User: How does this antibody Fv sit on NAD kinase from Syntrophomonas wolfei subsp. wolfei?

Target: MKIILVNNRFKENTEKKAQEIAGQLSALNVEVIIDNGLDEPYAGTVDFIMVLGGDGTMLRAARRYGQRAIPVLGVNMGTVGFLSNIEINELAEYLPLILREEYSLEARMMLEVAVFQQQSLLTRVFCLNELLLRSNSPRMLSFALEISGQKLEPYRGDGLIVSTTTGSTAYSLSAGGPIADPQLDAFIVTPVASHIINKRPLVVSPEREISLHLLEEREAIIGIDGQIKMDFGAENRVLIKRAPHPLLMVNLKAKPFFTSIDRSLQRQ

Starting design: VH: QVQLQQWGAGLLKPSETLSLTCAVYGGSFSGYYWSWIRQPPGKGLEWIGEIYHSGSTNYNPSLKSRVTISVETSKNQFSLKLSSVTAADTAVYYCAREGFLTWSPYGMDVWGRGTLVTVSS VL: DIEMTQSPDSLAVSLGERATINCRSSQSVLYSSNNKNYLAWYQQNPGQPPKLLIYWASTRESGVPDRFSGSGSGTDFTLTISSLQAEDVAVYYCQQYYSTPRTFGQGTKVEIK

In silico complex, binder last:
Amino acid sequence: MKIILVNNRFKENTEKKAQEIAGQLSALNVEVIIDNGLDEPYAGTVDFIMVLGGDGTMLRAARRYGQRAIPVLGVNMGTVGFLSNIEINELAEYLPLILREEYSLEARMMLEVAVFQQQSLLTRVFCLNELLLRSNSPRMLSFALEISGQKLEPYRGDGLIVSTTTGSTAYSLSAGGPIADPQLDAFIVTPVASHIINKRPLVVSPEREISLHLLEEREAIIGIDGQIKMDFGAENRVLIKRAPHPLLMVNLKAKPFFTSIDRSLQRQ
Amino acid sequence: QVQLQQWGAGLLKPSETLSLTCAVYGGSFSGYYWSWIRQPPGKGLEWIGEIYHSGSTNYNPSLKSRVTISVETSKNQFSLKLSSVTAADTAVYYCAREGFLTWSPYGMDVWGRGTLVTVSS
Amino acid sequence: DIEMTQSPDSLAVSLGERATINCRSSQSVLYSSNNKNYLAWYQQNPGQPPKLLIYWASTRESGVPDRFSGSGSGTDFTLTISSLQAEDVAVYYCQQYYSTPRTFGQGTKVEIK
């Protein structure tokens, strides 16, 4: 059995804990690859991914490995979030079940985001929470949103969020979007500080293709999961689709979404 | 190891349609752009166009009115049709994969062996 | 269209000596967001398809000898063969993949002097 152990080396004690867990797994004849974010994603075959940390570390793991159809377990290291399943102090209890593959999987939709220079692909990334289009200057944006070739009335404002249902509790929520059940597959399109009063959040079928481009020259940015930033200008277009594969999240411990919402939101 | 095999008629008369097929073995068809490139005898390389596995295409504007690239995803194949050929279309035709790594393209990393297509006088 | 211009068109170099090929694009091929130049170098032996040598301007493809190196950024690029070997006699092409149409340089024929 081969496992990737994902941590964030910039969080105190996560590196030491990752080494401890790697040692415990090695003593059980489990081959461990540590991904602390410094190197390229591991390209070889693996059976399981264990994420040590909060939602931010899970987002990075999802972007790196989510399209590989590998079970991903979130292990909480102290900060309550939406994407962990077990606590670090419970890992020893659940480890036999992990090794015997006695767990269920929950599929979480991901976005496929492709940025173009005119018609030429510049980059294609996957994300778990959202794409943000925003102004990179004091001036607001004027931009076009197309949904499966259907051009909506132009947007004006600070930007736009295209979120998964998993991402509905992230930036989309702060911008006025709805909380969505992460078991649903959908896009949530949320305007950011729109000057057009009739621009409400939209919930859109995952079968749609969403396209964005600027209608005038402005400095803008595409943000991915709040962690990757890309320049975006008048010659660029972004295409957003449902990713080919969902993130396969491991479920060892019952953790109903709706009771978790109350607790997580109270910590504002 | 990804390999490309290509085939099609190698001798054409003027005004006919060039038709070539490229099959992908030993790797994923999905997630890549697939290209056609040609090289007249003794001359340089000319990109004809590309197709994404989902069917989206980009064509060289110099050939756009005559070129069609299509996919047969169930067979891991893509094809080239070039209509109304003339002697100027005599060339070796290559299929190729545009390589993709670390969320970015990196050039054409796998090539077919080439098919000489001759358009007779 | 981004035009790619190579110099020289032909180059004769003694065995073991350095060969240098220049390539200029009419527009920048640098994607600033990831700091990668979308430029490749290919080697084509007689009767063979092109073979990828260098991508992202300076990254060597797997299996390519260390004597091949690429440098440059934006619009000006160089392929260097540090010590020419007999098997390096070929035509070399630069190619941009920043924009469509994809465009190649006209080629540089490298020969043994």

Advisor: It centers on the target strand around Ser120 to Val125. Heavy Trp103 hydrogen-bonds through its backbone to target Thr123 and Arg124, resting against Val125 and Ile228. Heavy Gly31, Tyr52 and Phe100 gather around target Arg124, while light Tyr31, Tyr38 and Tyr98 surround target Leu122.

All structures here are computed, and every verdict on binding comes from a prediction, not a measurement. Numbering runs sequentially along each chain, without an antibody scheme. Each variant is compared with its parent, the best design so far.

User: What do heavy E50Y, N58Y and T102E do?

Advisor: They rank far worse. Heavy Asn58 originally hydrogen-bonds to the backbone of target Gln119, Thr102 grazes target Glu40, and heavy Glu50 has no steady partner. The tyrosines may be too bulky, but the variant cannot be placed reliably enough to tell.

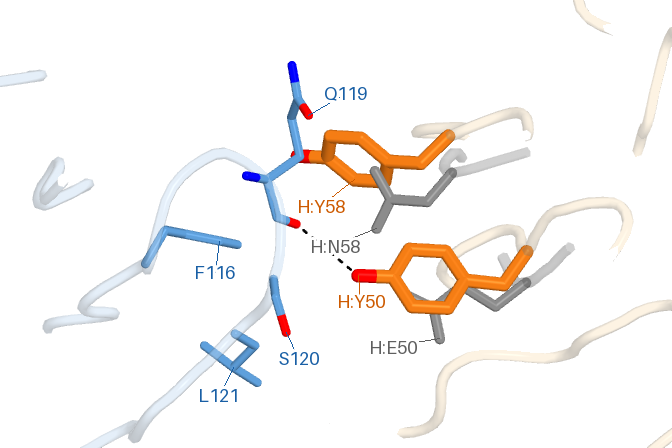
Heavy N58Y and E50Y with target Phe116, Gln119, Ser120 and Leu121, showing old side chains in gray, new ones in orange and the target in blue. Only one of the repeated predictions is pictured each time, with dashes for its possible hydrogen bonds; the text counts only contacts that most of the models share.

User: And heavy T102E with P105V?

Advisor: The modelled interaction gets far weaker, with no dependable pose. Heavy Pro105 only brushes target Leu121 and Leu122, so its ring may matter more for shaping the loop.

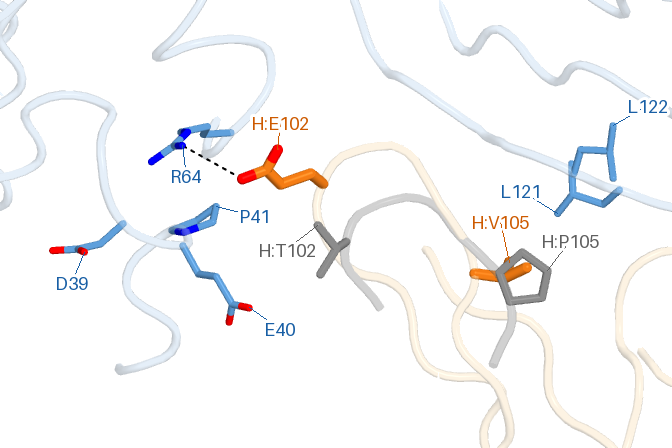
Heavy T102E and P105V with target Glu40, Leu121 and Leu122.

User: What about light S33R and Y98S?

Advisor: They are predicted to weaken binding greatly. In the parent, light Ser33 meets target Met230 and the Asp231 backbone, while light Tyr98 lies against target Gln117 and Leu122. The new placement is uncertain; crowding the first site or emptying the second could be responsible.

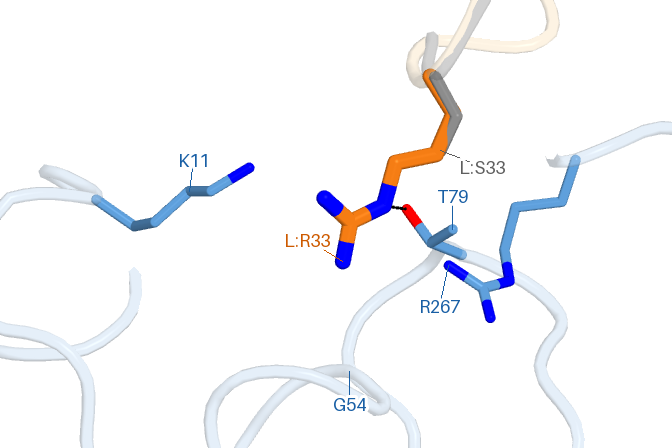
Light S33R, with the old binder overlaid on the new pose, and target Lys11, Gly54, Thr79 and Arg267.

User: How do heavy T102E and W103F fare?

Advisor: This variant ranks better and becomes the parent. Heavy Phe103 keeps the backbone hydrogen bonds, its ring now meeting target Arg124 and Val125 instead of Val125 and Ile228. Heavy Glu102 sits near target Glu40, where like charges should repel, so the contacts do not clearly explain the gain.

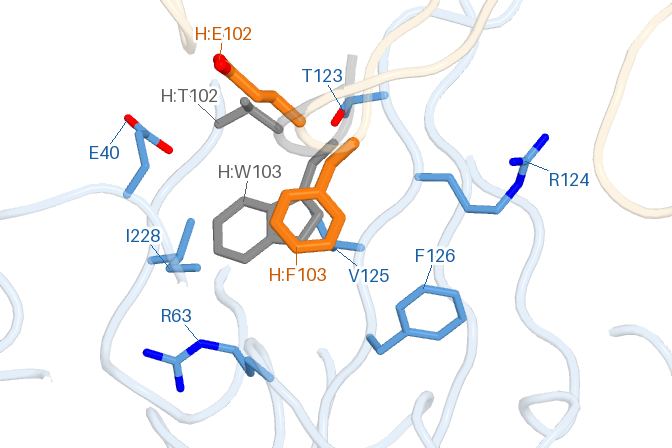
Heavy W103F and T102E with target Glu40, Arg124, Val125 and Ile228.

User: What about heavy S56Y with F103W?

Advisor: The modelled interaction gets weaker. Heavy Tyr56 skims target Gln119, where serine had no steady contact. The restored tryptophan leans on target Phe126 rather than Val125. Heavy Tyr33 and Phe100 lose their packing against target Leu121, and Phe100 also leaves target Arg124, which may explain the decline.

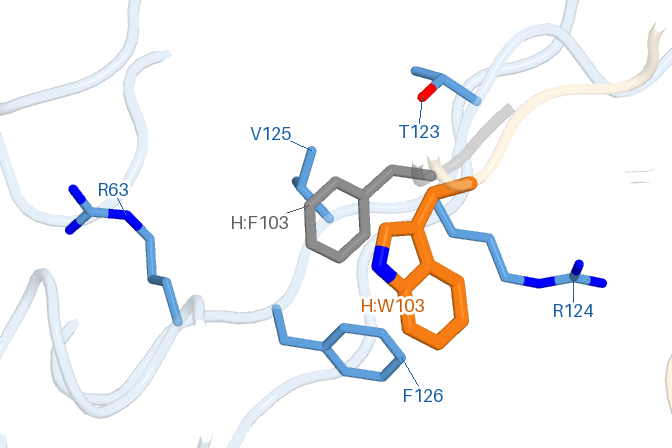
Heavy F103W with target Thr123, Arg124, Val125 and Phe126.

User: And heavy S54Y with F103W?

Advisor: It probably ranks worse. Neither residue at heavy 54 engages the target steadily. Heavy Trp103 again shifts toward target Phe126 and drops the backbone bond to Thr123, which heavy Ser104 now hydrogen-bonds. Heavy Tyr33 again leaves target Leu121, a possible cost.

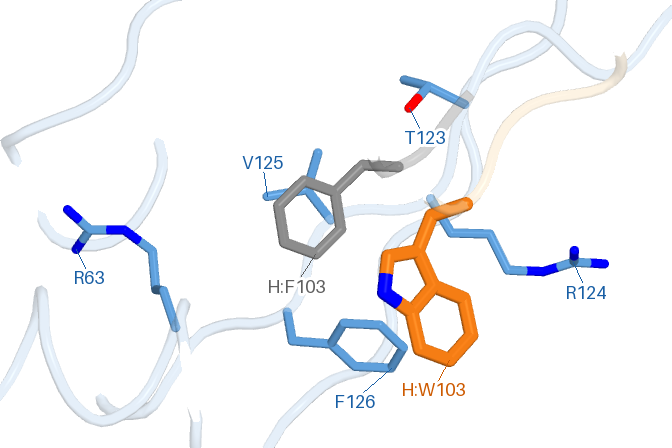
Heavy F103W with target Arg63 and Thr123 through Phe126.

User: What do heavy G31E and F103W give?

Advisor: A slightly stronger modelled interaction, and both changes carry forward. Heavy Trp103 meets target Phe126, and heavy Ser104 takes over bonding to target Thr123, this time with no packing lost at Leu121. Heavy Glu31, like glycine, only grazes target Arg124, though their opposite charges might help.

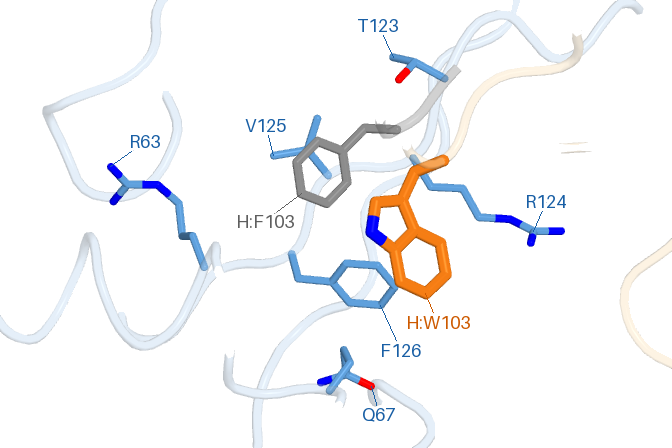
Heavy F103W with target Arg63, Gln67, Arg124 and Phe126.

User: What about heavy E31G and E50Y with light R102Y?

Advisor: The combination is computed to be highly unfavorable. It removes the arginine that hydrogen-bonds to target Ser120 and again enlarges heavy 50. No trustworthy pose emerges, so the cause stays open.

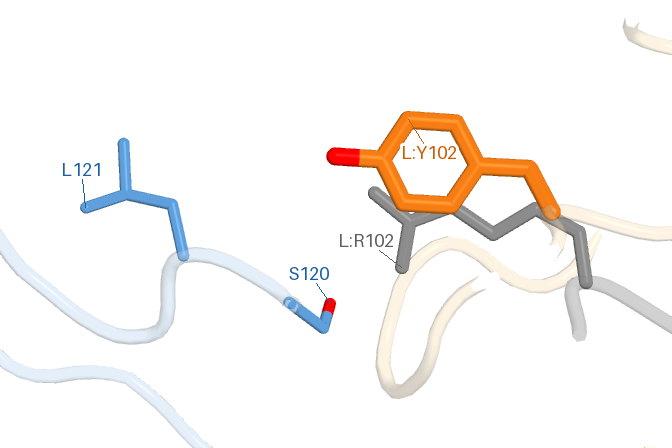
Light R102Y with target Ser120 and Leu121.

User: And heavy E31G with E102K?

Advisor: That ranks far worse. Heavy Lys102 reaches target Glu40, which the parent's glutamate does not, and heavy Gly31 hydrogen-bonds to target Arg124. However, heavy Trp103 leaves target Phe126, and heavy Ser104 loses its bonds to target Leu122 and Thr123. The contacts do not explain so large a drop, but pairing opposite charges evidently guarantees nothing.

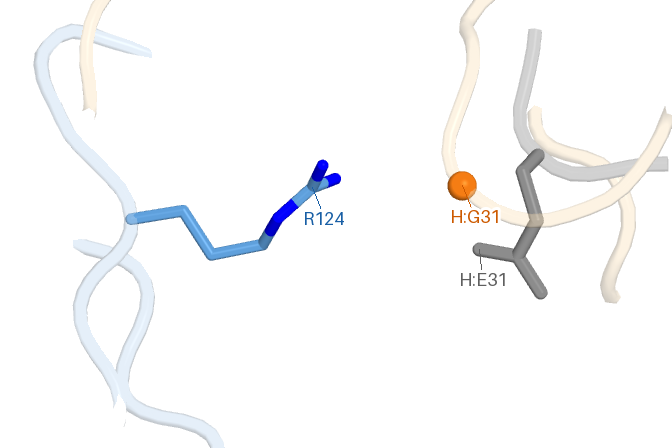
Heavy E31G with target Arg124.

User: How about heavy E31G with S54R?

Advisor: Predicted binding weakens sharply, and the pose is unreliable. In the parent, heavy Glu31 only skims target Arg124 and heavy Ser54 has no steady partner. A more positive surface might repel that arginine.

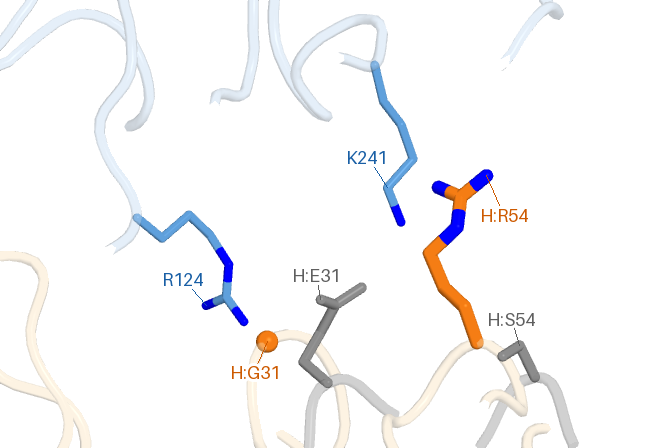
Heavy E31G and S54R with target Arg124 and Lys241.

User: What happens with heavy E31G, S56D and E102H plus light N34F?

Advisor: The modelled interaction gets stronger, making this the parent. Heavy His102 lies against target Glu40 and hydrogen-bonds to it, where glutamate had no steady contact. Light Phe34 covers target Thr123 and Met230, whereas asparagine only brushed Thr123; an aromatic ring plausibly suits the nonpolar methionine. Heavy Gly31 and Asp56 contribute little direct contact. Elsewhere, heavy Trp103 returns to target Val125 and heavy Ser104 loses its hydrogen bonds. No single change can take the credit.

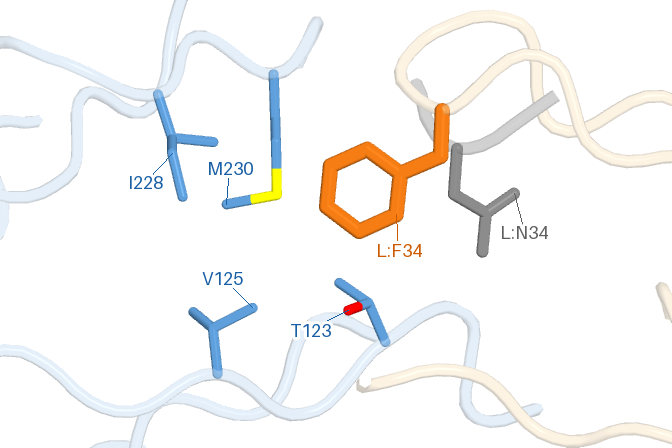
Light N34F with target Thr123, Val125, Ile228 and Met230.

User: And heavy W103Q and P105S with light Y98N?

Advisor: These are computed to be very unfavorable, leaving no credible pose. Smaller polar groups replace the aromatic rings lying against target Arg124, Val125, Gln117 and Leu122. Lost packing is a likely cause, perhaps alongside a looser loop without proline.

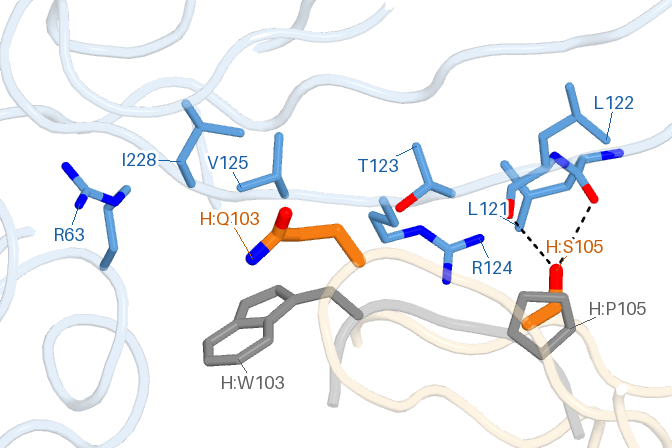
Heavy W103Q and P105S with target Leu121 through Val125 and Ile228.

User: What about heavy L101R and S104T with light S99T?

Advisor: The ranking is essentially unchanged, so the parent stays. Heavy 101 still has no steady partner. Heavy Thr104 brushes target Thr123 as well as Leu122, and light Thr99 brushes target Gln117 as well as Ser120, all only faintly.

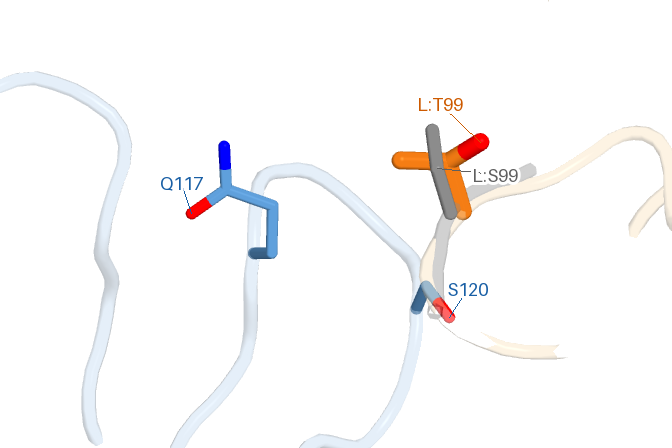
Light S99T with target Gln117 and Ser120.

User: And heavy L101K with S104T?

Advisor: This pair ranks slightly better and is kept. Heavy Lys101, like leucine, makes no steady contact. Heavy Thr104 again adds a glancing touch on target Thr123, while heavy Trp103 loses its packing against target Arg124. The contacts leave this small gain unexplained.

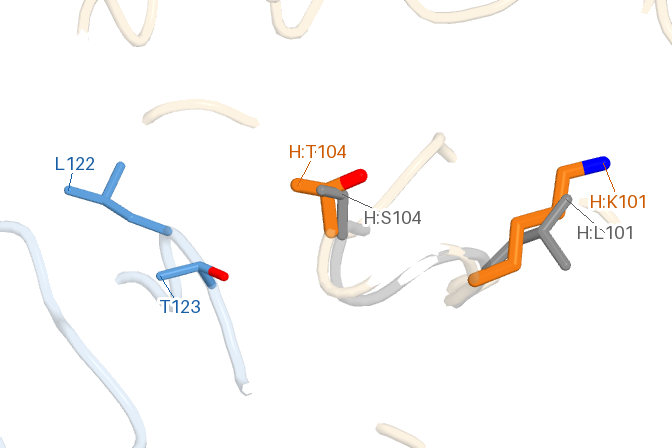
Heavy S104T and L101K with target Leu122 and Thr123.

User: What do heavy Y52W and light Y31V do?

Advisor: They are predicted to weaken binding severely, so the parent stays. Heavy Tyr52 lies against target Arg124 and hydrogen-bonds to it, and light Tyr31 covers target Leu122 and Thr123. Tryptophan lacks the hydroxyl and valine the reach, which may be why no reliable pose appears.

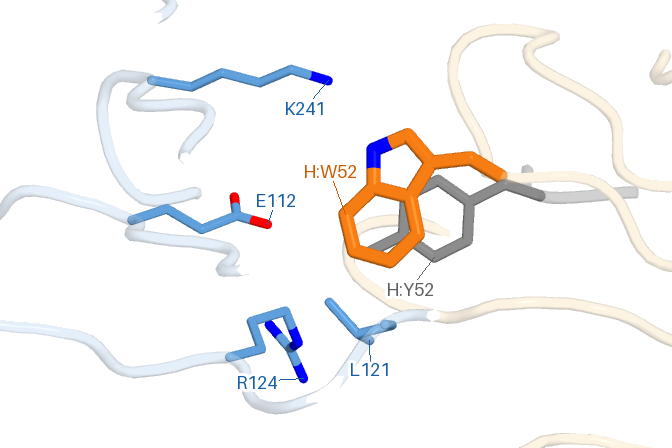
Heavy Y52W with target Glu112, Leu121, Arg124 and Lys241.

User: Which design ranks best overall, and what does this target want?

Advisor: The best carries heavy S56D, L101K, T102H and S104T with light N34F. It ranks far better than the start, with a confidently predicted interface.

Final design: VH: QVQLQQWGAGLLKPSETLSLTCAVYGGSFSGYYWSWIRQPPGKGLEWIGEIYHSGDTNYNPSLKSRVTISVETSKNQFSLKLSSVTAADTAVYYCAREGFKHWTPYGMDVWGRGTLVTVSS VL: DIEMTQSPDSLAVSLGERATINCRSSQSVLYSSFNKNYLAWYQQNPGQPPKLLIYWASTRESGVPDRFSGSGSGTDFTLTISSLQAEDVAVYYCQQYYSTPRTFGQGTKVEIK

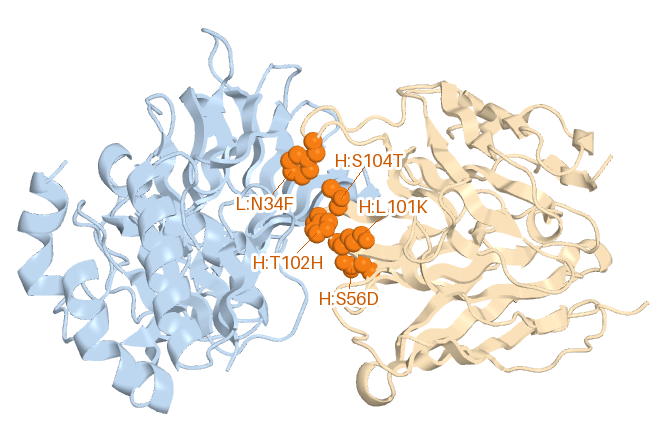
The final complex, with the target pale blue, the binder pale orange and side chains that differ from the start as orange spheres.

The predictions favor aromatic rings and hydrogen bonds along the target strand. Heavy 103 suits tryptophan or phenylalanine, its backbone paired with target Arg124. Heavy Tyr33, Tyr52 and Phe100 cover target Leu121 and Arg124, and light Tyr31, Tyr38 and Tyr98 enclose target Leu122. Polar heavy Asn58, light Arg102 and light Ser33 anchor target Gln119, Ser120 and Asp231, respectively.

At the edges, the predictions favor histidine at heavy 102 beside target Glu40 together with phenylalanine at light 34 against target Thr123, Ile228 and Met230. They disfavor variants that shrink the interface aromatics, replace heavy Pro105, put lysine at heavy 102, or add bulk at heavy 50, 52, 54 or 58 or light 33. Those changes all come in combinations, so each individual warning remains an inference.